Designing a minibinder against a Sce7726 family protein

The target is a Sce7726 family protein from Paracoccaceae, possibly a single domain of it: MKQRFYGYGTVFASEVRYGPIDRRADFLVVEESSHAFEIKSDFDSLSRLPDQISDYVCTFDFVSVVTTNRHLGSVRSIVPPKVGLNVLSKGELTQVRQPKRFARLSKVHLAMGCDKGGLLQHVPNARSSSSLRDLQIAAIKVLSATELRTVFLNGLRERYKRSSEAFLAETDGKLNREDLLLLRRVAKIAA

The binder starts as: RRSRRDRRRRRRRRRRRRKRMIIFLLLTVFFLLKQERNAGDSRSRRRFRRIIRRPLDRLLRLLAA

Co-folded model of the target and the binder:
């Protein structure tokens, strides 16, 4: 029961800064690998999608788009075939195309997503007085993409562990009284 | 009749299926939150609460199992 409720070692986050300045992933899941999701609702334009996807696939192991029936055809023609496709219709999410791994990630994109603390631990001769930018430049020179990916993922895991827990609590905070009673009933059964 | 190794494989498959369902339900909630934010009015917030109830009910049932 306890371990079944959590994907142990799994973190979730929304609006995650990554790569180039002002890039944010709409939703991110990190386990042994990363999986980023771009969400395009009926209210969203697709004009930025090609550039957004270009940066996603340089940074994350798996990339998917979640969209609507209205946008599906256009999204399919825009994104590479390895990008997963999902449609949300009437509250149901259907996977239309399974994502495939992007094996060659960009050192520049990975390094730009790393925290100073993670880079200090892995870049030889790094000083705590070094700027984040100087650490990123050094990391690109001396670390492999595989090493940078490990630093990047570990940083994401550490950064978002607490927020993953808070997300579940915040979603519960938007529930009405009947939903809260249902949660209490389910908790009694699981105990 | 089944070996200890087969029982471990079955447990891992069940955990993977459950985790996948939780992730899809979280994606549904995040999609609806983004849609509500972009719409930007109180009517959309009430609609959001109605729409997320079913995915949340499914999530609660998965957690209870």
């Amino acid at each position: 029961m306890k371990q079944r409720f959590y994907g142990y070692g799994t973190v979730f986050a929304s609006e995650v800064r990554y790569g180039p300045i002002d890039r944010r992933a709409d939703f991110l899941v990190v386990e042994e690998s990363s999986h980023a999701f771009e969400i395009k609702s009926d209210f969203d334009s697709l004009s930025r999608l090609p550039d957004q996807i270009s940066d996603y696939v340089c940074t994350f192991d798996f990339v998917s788009v979640v969209t609507t029936n209205r946008h599906l055809g256009s999204v399919r023609s825009i994104v590479p075939p390895k990008v997963g496709l999902n449609v949300l219709s009437k509250g149901e999410l259907t996977q239309v195309r399974q994502p495939k791994r992007f094996a060659r990630l960009s050192k520049v994109h990975l390094a730009m997503g790393c925290d100073k603390g993670g880079l200090l631990q892995h870049v030889p001769n790094a000083r705590s007085s070094s700027s984040l930018r100087d650490l990123q430049i050094a990391a690109i020179k001396v670390l492999s993409a595989t090493e940078l990916r490990t630093v990047f993922l570990n940083g994401l895991r550490e950064r978002y562990k607490r927020s993953s827990e808070a997300f579940l609590a915040e979603t519960d905070g938007k529930l009405n009284r009947e939903d809260l009673l249902l949660l209490r009933r389910v908790a009694k059964i699981a105990a | 009749r089944r070996s200890r190794r087969d029982r471990r494989r079955r447990r891992r498959r069940r955990r993977r299926r459950r985790k996948r369902m939780i992730i899809f339900l979280l994606l549904t909630v995040f999609f609806l939150l983004k849609q509500e934010r972009n719409a930007g009015d109180s009517r959309s917030r009430r609609r959001f609460r109605r729409i997320i109830r079913r995915p949340l009910d499914r999530l609660l049932r998965l957690l209870a199992a």

Every structure and binding effect described here is computed, and none has been measured.

Is the interaction likely to be reinforced by arginine in place of the binder's Lys19 and aspartate in place of its Leu27? No, likely undermined. Both sit in the first helix, but neither the starting design nor this variant docks convincingly, so contacts cannot tell us why. The starting sequence remains our working design.

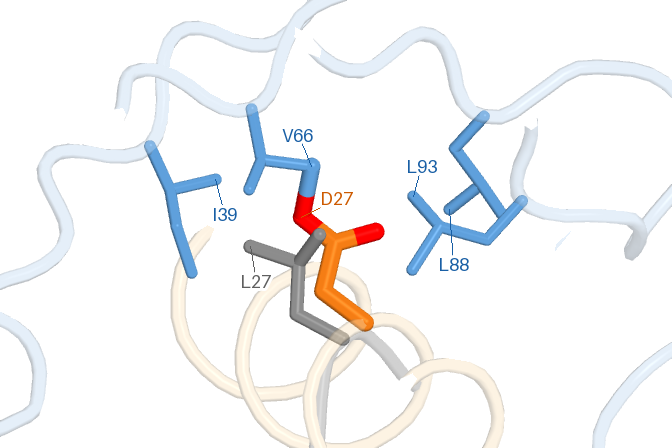
Aspartate in place of Leu27 near the target's Val66, Leu88 and Leu93, with the old binder laid onto the new pose, the old side chain gray, the new one orange and target residues blue. Dashes in these pictures mark polar contacts in a single prediction; the discussion ignores those that don't recur across predictions.

Does alanine in place of Glu36, in the same helix, raise, lower or preserve predicted binding? It roughly preserves it. Removing the negative charge leaves the binder's placement uncertain, and we keep the glutamate.

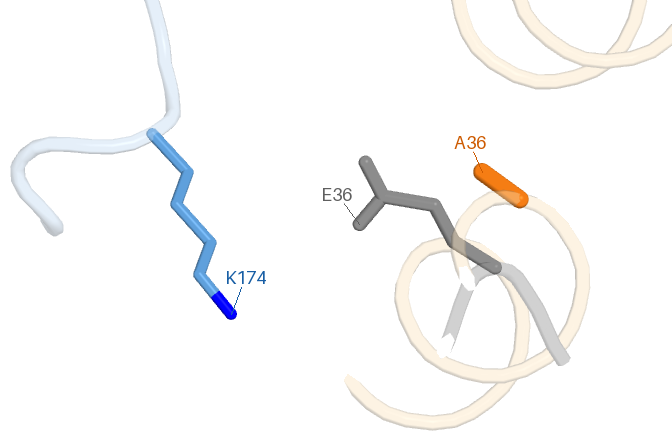
Alanine in place of Glu36, shown with the target's Lys174.

How about methionine in place of Leu27 with glutamine in place of Ala64, near the binder's tail: good idea or bad? Bad, as predicted binding drops. Methionine is still hydrophobic, though more flexible than leucine, but without a reliable pose we cannot blame either mutation. Neither is kept.

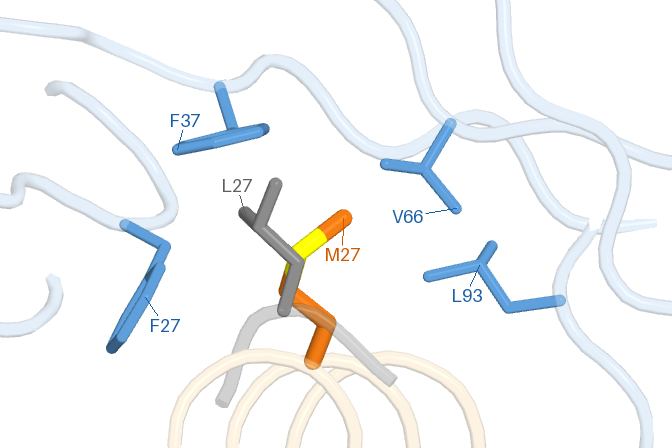
Methionine in place of Leu27, with the target's Phe27, Phe37, Val66 and Leu93.

Do valine in place of Phe30 and aspartate in place of Lys34 enhance predicted affinity over the working design? No, it is comparable. Shrinking one side chain and reversing another's charge in the first helix yields no settled pose, so we move on without them.

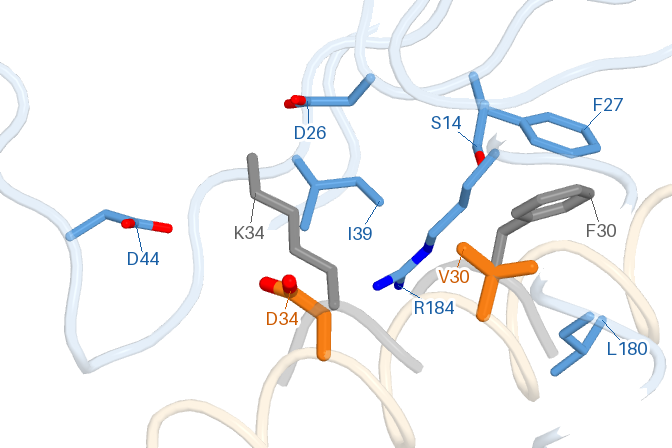
Valine in place of Phe30 and aspartate in place of Lys34, with target residues including Phe27, Ile39, Asp44 and Leu180.

What happens to binding with proline in place of Leu27 and lysine in place of Glu36? It likely goes down, and both are dropped. Proline tends to break a helix, which may contribute, but there is again no dependable interface to inspect.

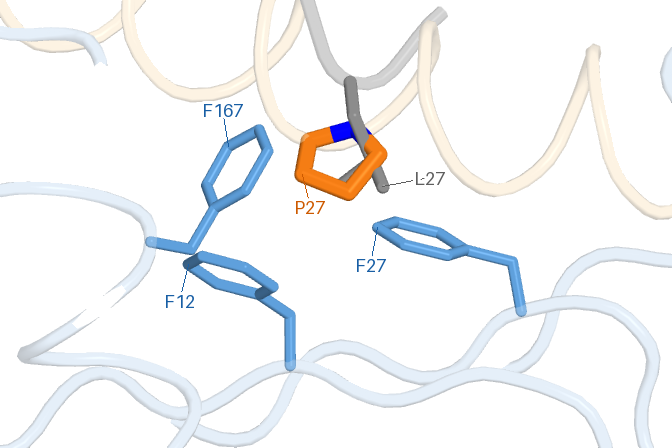
Proline in place of Leu27 near the target's Phe12, Phe27 and Phe167, with the old binder laid onto the new pose.

Are tyrosine in place of Ile23 and glutamate in place of Arg49 tolerated? No, predicted affinity is lost. This round adds bulk to the first helix and flips a charge in the second, but the docking stays too uncertain to explain the loss. We still hold the starting sequence.

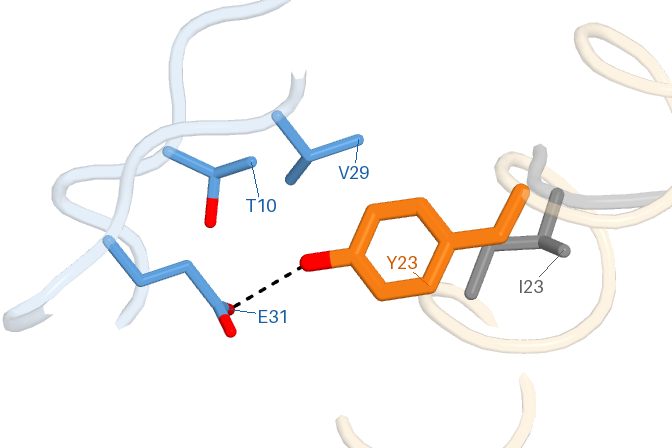
Tyrosine in place of Ile23 near the target's Thr10, Val29 and Glu31, with the old binder laid onto the new pose.

Are glutamine in place of Leu60 and proline in place of Ala65 likely to reinforce the interaction? Yes, the predicted gain is large, and a credible pose appears. Gln60, in the second helix, rests against the target's Leu175 and hydrogen bonds to its backbone, which a leucine side chain cannot do. Pro65, at the tail, lies against the target's Thr171. The hydrogen bond plausibly helps position the binder, though the mutations arrive together. Both enter the working design.

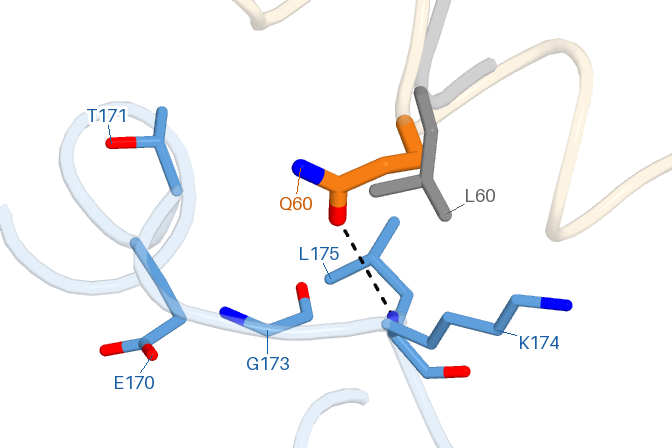
Glutamine in place of Leu60 beside the target's Thr171, Gly173, Lys174 and Leu175, with the old binder laid onto the new pose.

Will lysine in place of Phe24 raise, lower or preserve binding? It is predicted to raise it, and we keep it. Both side chains lean on the target's Leu93 from the first helix, so the contacts do not explain the gain. Perhaps lysine suits a partly exposed spot, offering its carbon chain to the leucine and its charge to water.

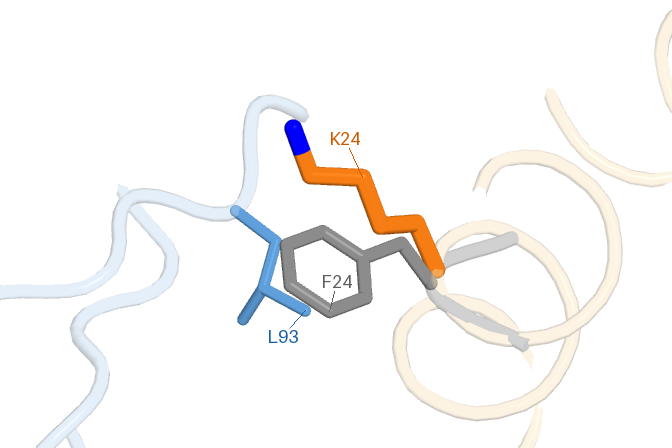
Lysine in place of Phe24, next to the target's Leu93.

Is it a good idea to put threonine in place of Lys19 and phenylalanine in place of Gln35? No, modelled binding falls. Position 19 trades its salt bridge with the target's Glu31 for contact with Thr10. Phe35 keeps glutamine's contacts with the target's Ser41 and Phe43 and adds Asp42, while the binder's Phe48 loses touch with Phe43. A ring may suit this largely polar loop poorly, but either mutation could be responsible, and both are discarded.

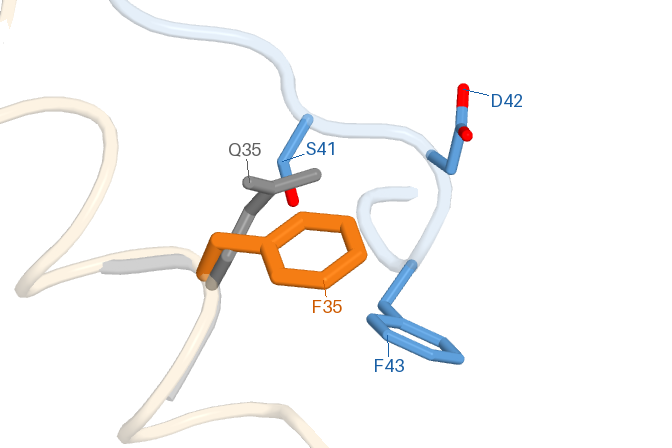
Phenylalanine in place of Gln35, with the target's Ser41, Asp42 and Phe43.

Does a variant with lysine in place of Ile22 and alanine in place of Leu26 show enhanced affinity? No, the prediction is diminished. Lys22 keeps isoleucine's contact with the target's Leu168, hydrogen bonds to that backbone and forms a salt bridge with Asp172. Ala26 still meets the target's Phe12, Phe27 and Phe167 but no longer reaches Leu183. The pose shifts, making some new contacts while pulling the binder's Val29 and Phe30 off the target's Leu180. The polar gains apparently cannot repay the disturbed packing, so the working design stands.

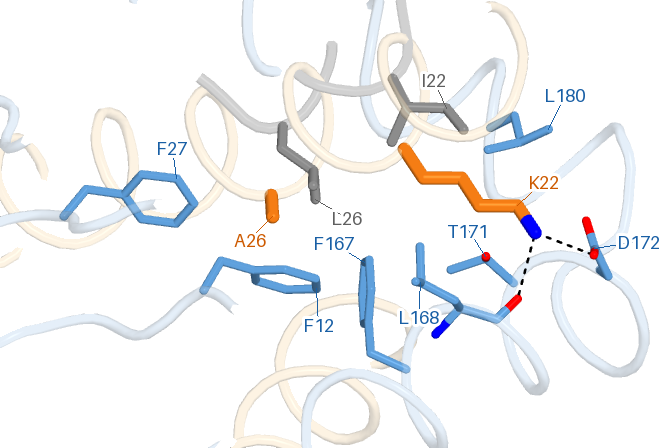
Alanine in place of Leu26 and lysine in place of Ile22, with target residues including Phe12, Phe27, Phe167, Leu168 and Asp172.

What becomes of binding with methionine in place of Lys19 and threonine in place of Ile23? It likely goes up, and both are carried forward. Met19 gives up the salt bridge to the target's Glu31 and settles against Thr10 and Phe12. Thr23 only grazes Phe12 and Val29, where isoleucine packed, along with Phe27 and Phe37. Methionine's reach to a ring that Thr19 missed may be what helps, though we cannot separate the two mutations.

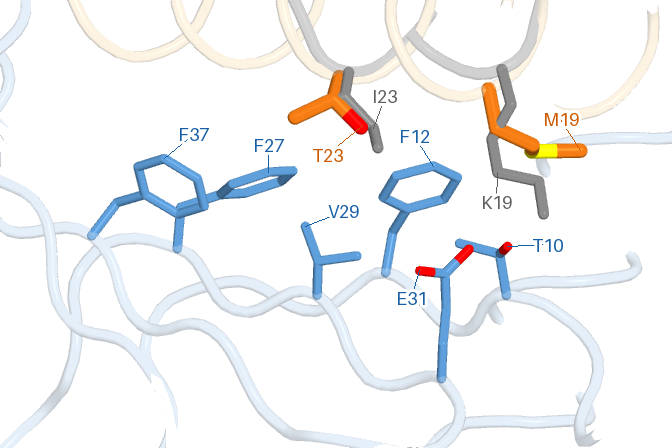
Threonine in place of Ile23 and methionine in place of Lys19, with target residues including Thr10, Phe12, Val29 and Glu31.

Can the binder tolerate leucine in place of Phe31 and glutamine in place of Arg49? No, predicted affinity falls sharply and the pose becomes unreliable. Phe31 had nestled among the target's Ile39, Ser41, Val66, Thr67, Thr68 and Leu88, while Arg49 sat near the like charge of its Arg177. With no trustworthy new contacts, the cause stays open, and we take neither.

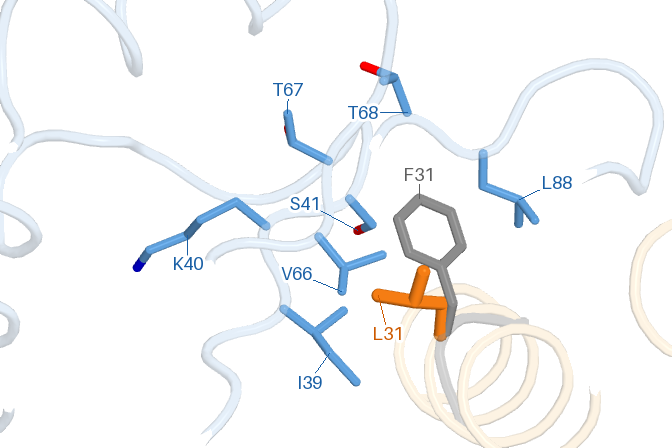
Leucine in place of Phe31 among target residues including Ile39, Val66 and Leu88, with the variant laid onto the earlier design's pose.

Would isoleucine in place of Glu36 and serine in place of Ala39 reinforce the interaction? No, they likely undermine it severely. Ile36 loses glutamate's salt bridge with the target's Arg177, and Ser39, in the loop after the first helix, only brushes the target's Phe43, where alanine sat snugly. The binder shifts and loses its packing on the target's Leu180. Removing Glu36 made little difference before there was a settled pose, but either loss could matter now. Both mutations are set aside.

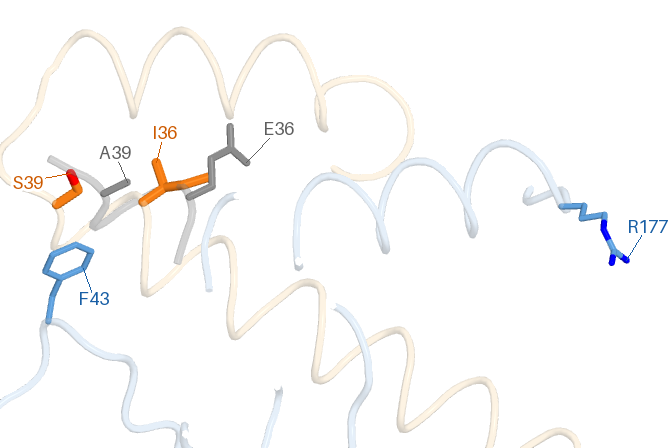
Serine in place of Ala39 and isoleucine in place of Glu36, with the target's Phe43 and Arg177.

Do tyrosine in place of Lys24 and leucine in place of Arg53 raise, lower or preserve predicted binding? They lower it greatly and are not kept. Tyr24 still meets the target's Leu93. Arg53, in the second helix, had lain against the target's Lys174 despite their like charges and hydrogen bonded to the backbone of Leu175, whereas leucine makes no lasting contact. The pose moves too. Losing that bond is a plausible cause, although a ring at position 24 also fared worse than lysine earlier.

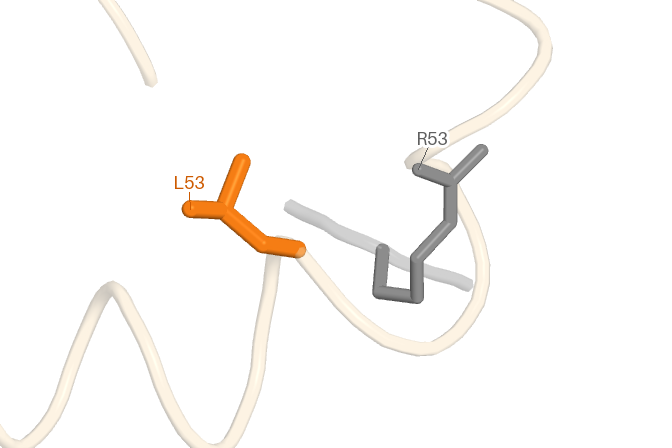
Leucine in place of Arg53, with the old binder laid onto the new pose and no target residue near enough to draw.

Glutamine in place of Arg49, this time with alanine in place of Pro65: good idea or bad? Neither, really, since predicted binding holds steady. Gln49 removes the like charge beside the target's Arg177, and Ala65 gives up proline's faint touch on Thr171. Elsewhere, the binder's Ala39 and Leu59 slip off the target's Phe43 and Phe167. Proline seems dispensable, which hints that Gln60 drove the earlier gain. The working design is unchanged.

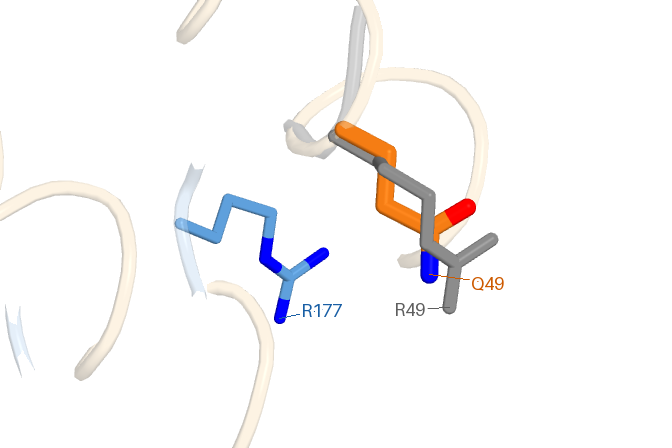
Glutamine in place of Arg49, beside the target's Arg177.

Is affinity enhanced by tyrosine in place of Arg15 together with leucine in place of Phe31? Yes, the prediction improves, and we adopt both. Arg15 had no stable partner, while Tyr15 lies against the target's Gly9 and hydrogen bonds to the backbone of Thr10. Leu31 keeps phenylalanine's contacts except Val66. Nearby, the binder's Leu32 reaches the target's Leu88 and Gln35 hydrogen bonds to Asp42, although Lys34 loses a salt bridge with the target's Glu38. Leu31 was also in the variant that lost its pose, so its effect seems to depend on what accompanies it.

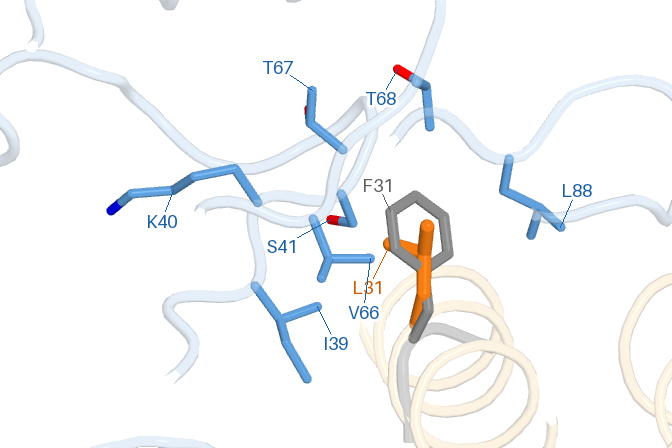
Leucine in place of Phe31, with target residues including Ile39, Ser41, Thr67, Thr68 and Leu88.

What does binding do with aspartate in place of Arg9 and glycine in place of Asn38? It likely stays put. Position 9, early in the first helix, has no steady partner either way. Gly38 loses asparagine's hydrogen bond to the target's Asp44 and most of its contact with Phe43, which suggests that these are not essential. We keep the working design.

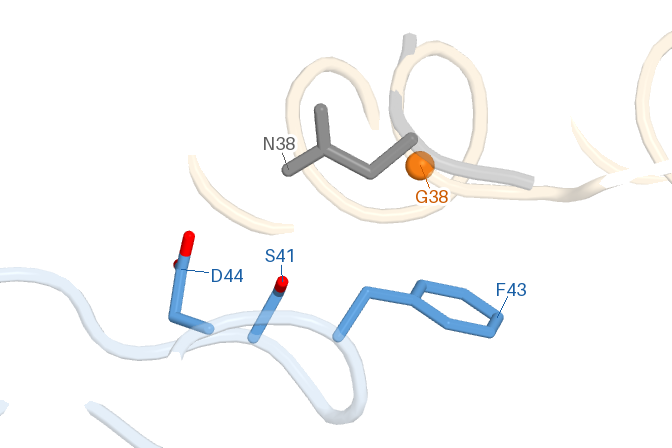
Glycine in place of Asn38, with the target's Ser41, Phe43 and Asp44.

Is threonine in place of Ala39 tolerated without loss of affinity? No, the predicted loss is large, and the binder no longer docks convincingly. Alanine had rested against the target's Phe43. Serine here was also part of a steep decline, so this loop position probably suits a small nonpolar side chain. Alanine stays.

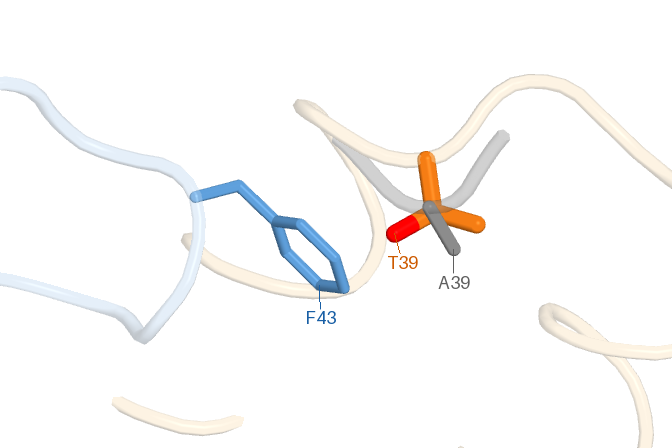
Threonine in place of Ala39 near the target's Phe43, with the variant laid onto the earlier design's pose.

The best design overall carries Tyr15, Met19, Thr23, Lys24, Leu31, Gln60 and Pro65. It has a confidently modelled interface and is predicted to bind far better than the start: RRSRRDRRRRRRRRYRRRMRMITKLLLTVFLLLKQERNAGDSRSRRRFRRIIRRPLDRLQRLLAP

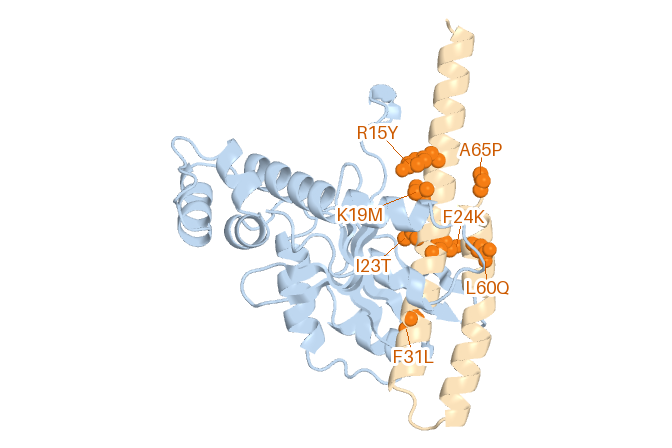
The whole final complex, with the target pale blue, the binder pale orange and the side chains that differ from the start as orange spheres.

So what does this target want? The predictions favor a hydrophobic first helix, with the binder's Ile22, Leu26, Leu27 and Phe30 covering a surface that includes the target's Phe12, Phe27, Phe37, Phe167 and Leu183, and Leu31 against its Ile39 and Leu88. Further up that helix, they favor Tyr15 and Met19 reaching the target's Gly9, Thr10 and Phe12.

Around that core, the favored designs place polar groups precisely. The binder's Arg16 pairs with the target's Glu31 and Glu32, Lys34 with Asp44, Gln35 with Asp42, and Glu36 with Arg177. From the second helix, Arg53 and Gln60 donate hydrogen bonds to the backbone of the target's Leu175, while the binder's Leu56, Leu59 and Leu63 pack around that residue.

The predictions argue most directly against threonine at binder position 39 and for lysine over phenylalanine at 24. Less certainly, because the mutations came in pairs, they discourage shrinking Leu26, replacing Leu27, or putting hydrophobic side chains in place of Gln35, Glu36 or Arg53.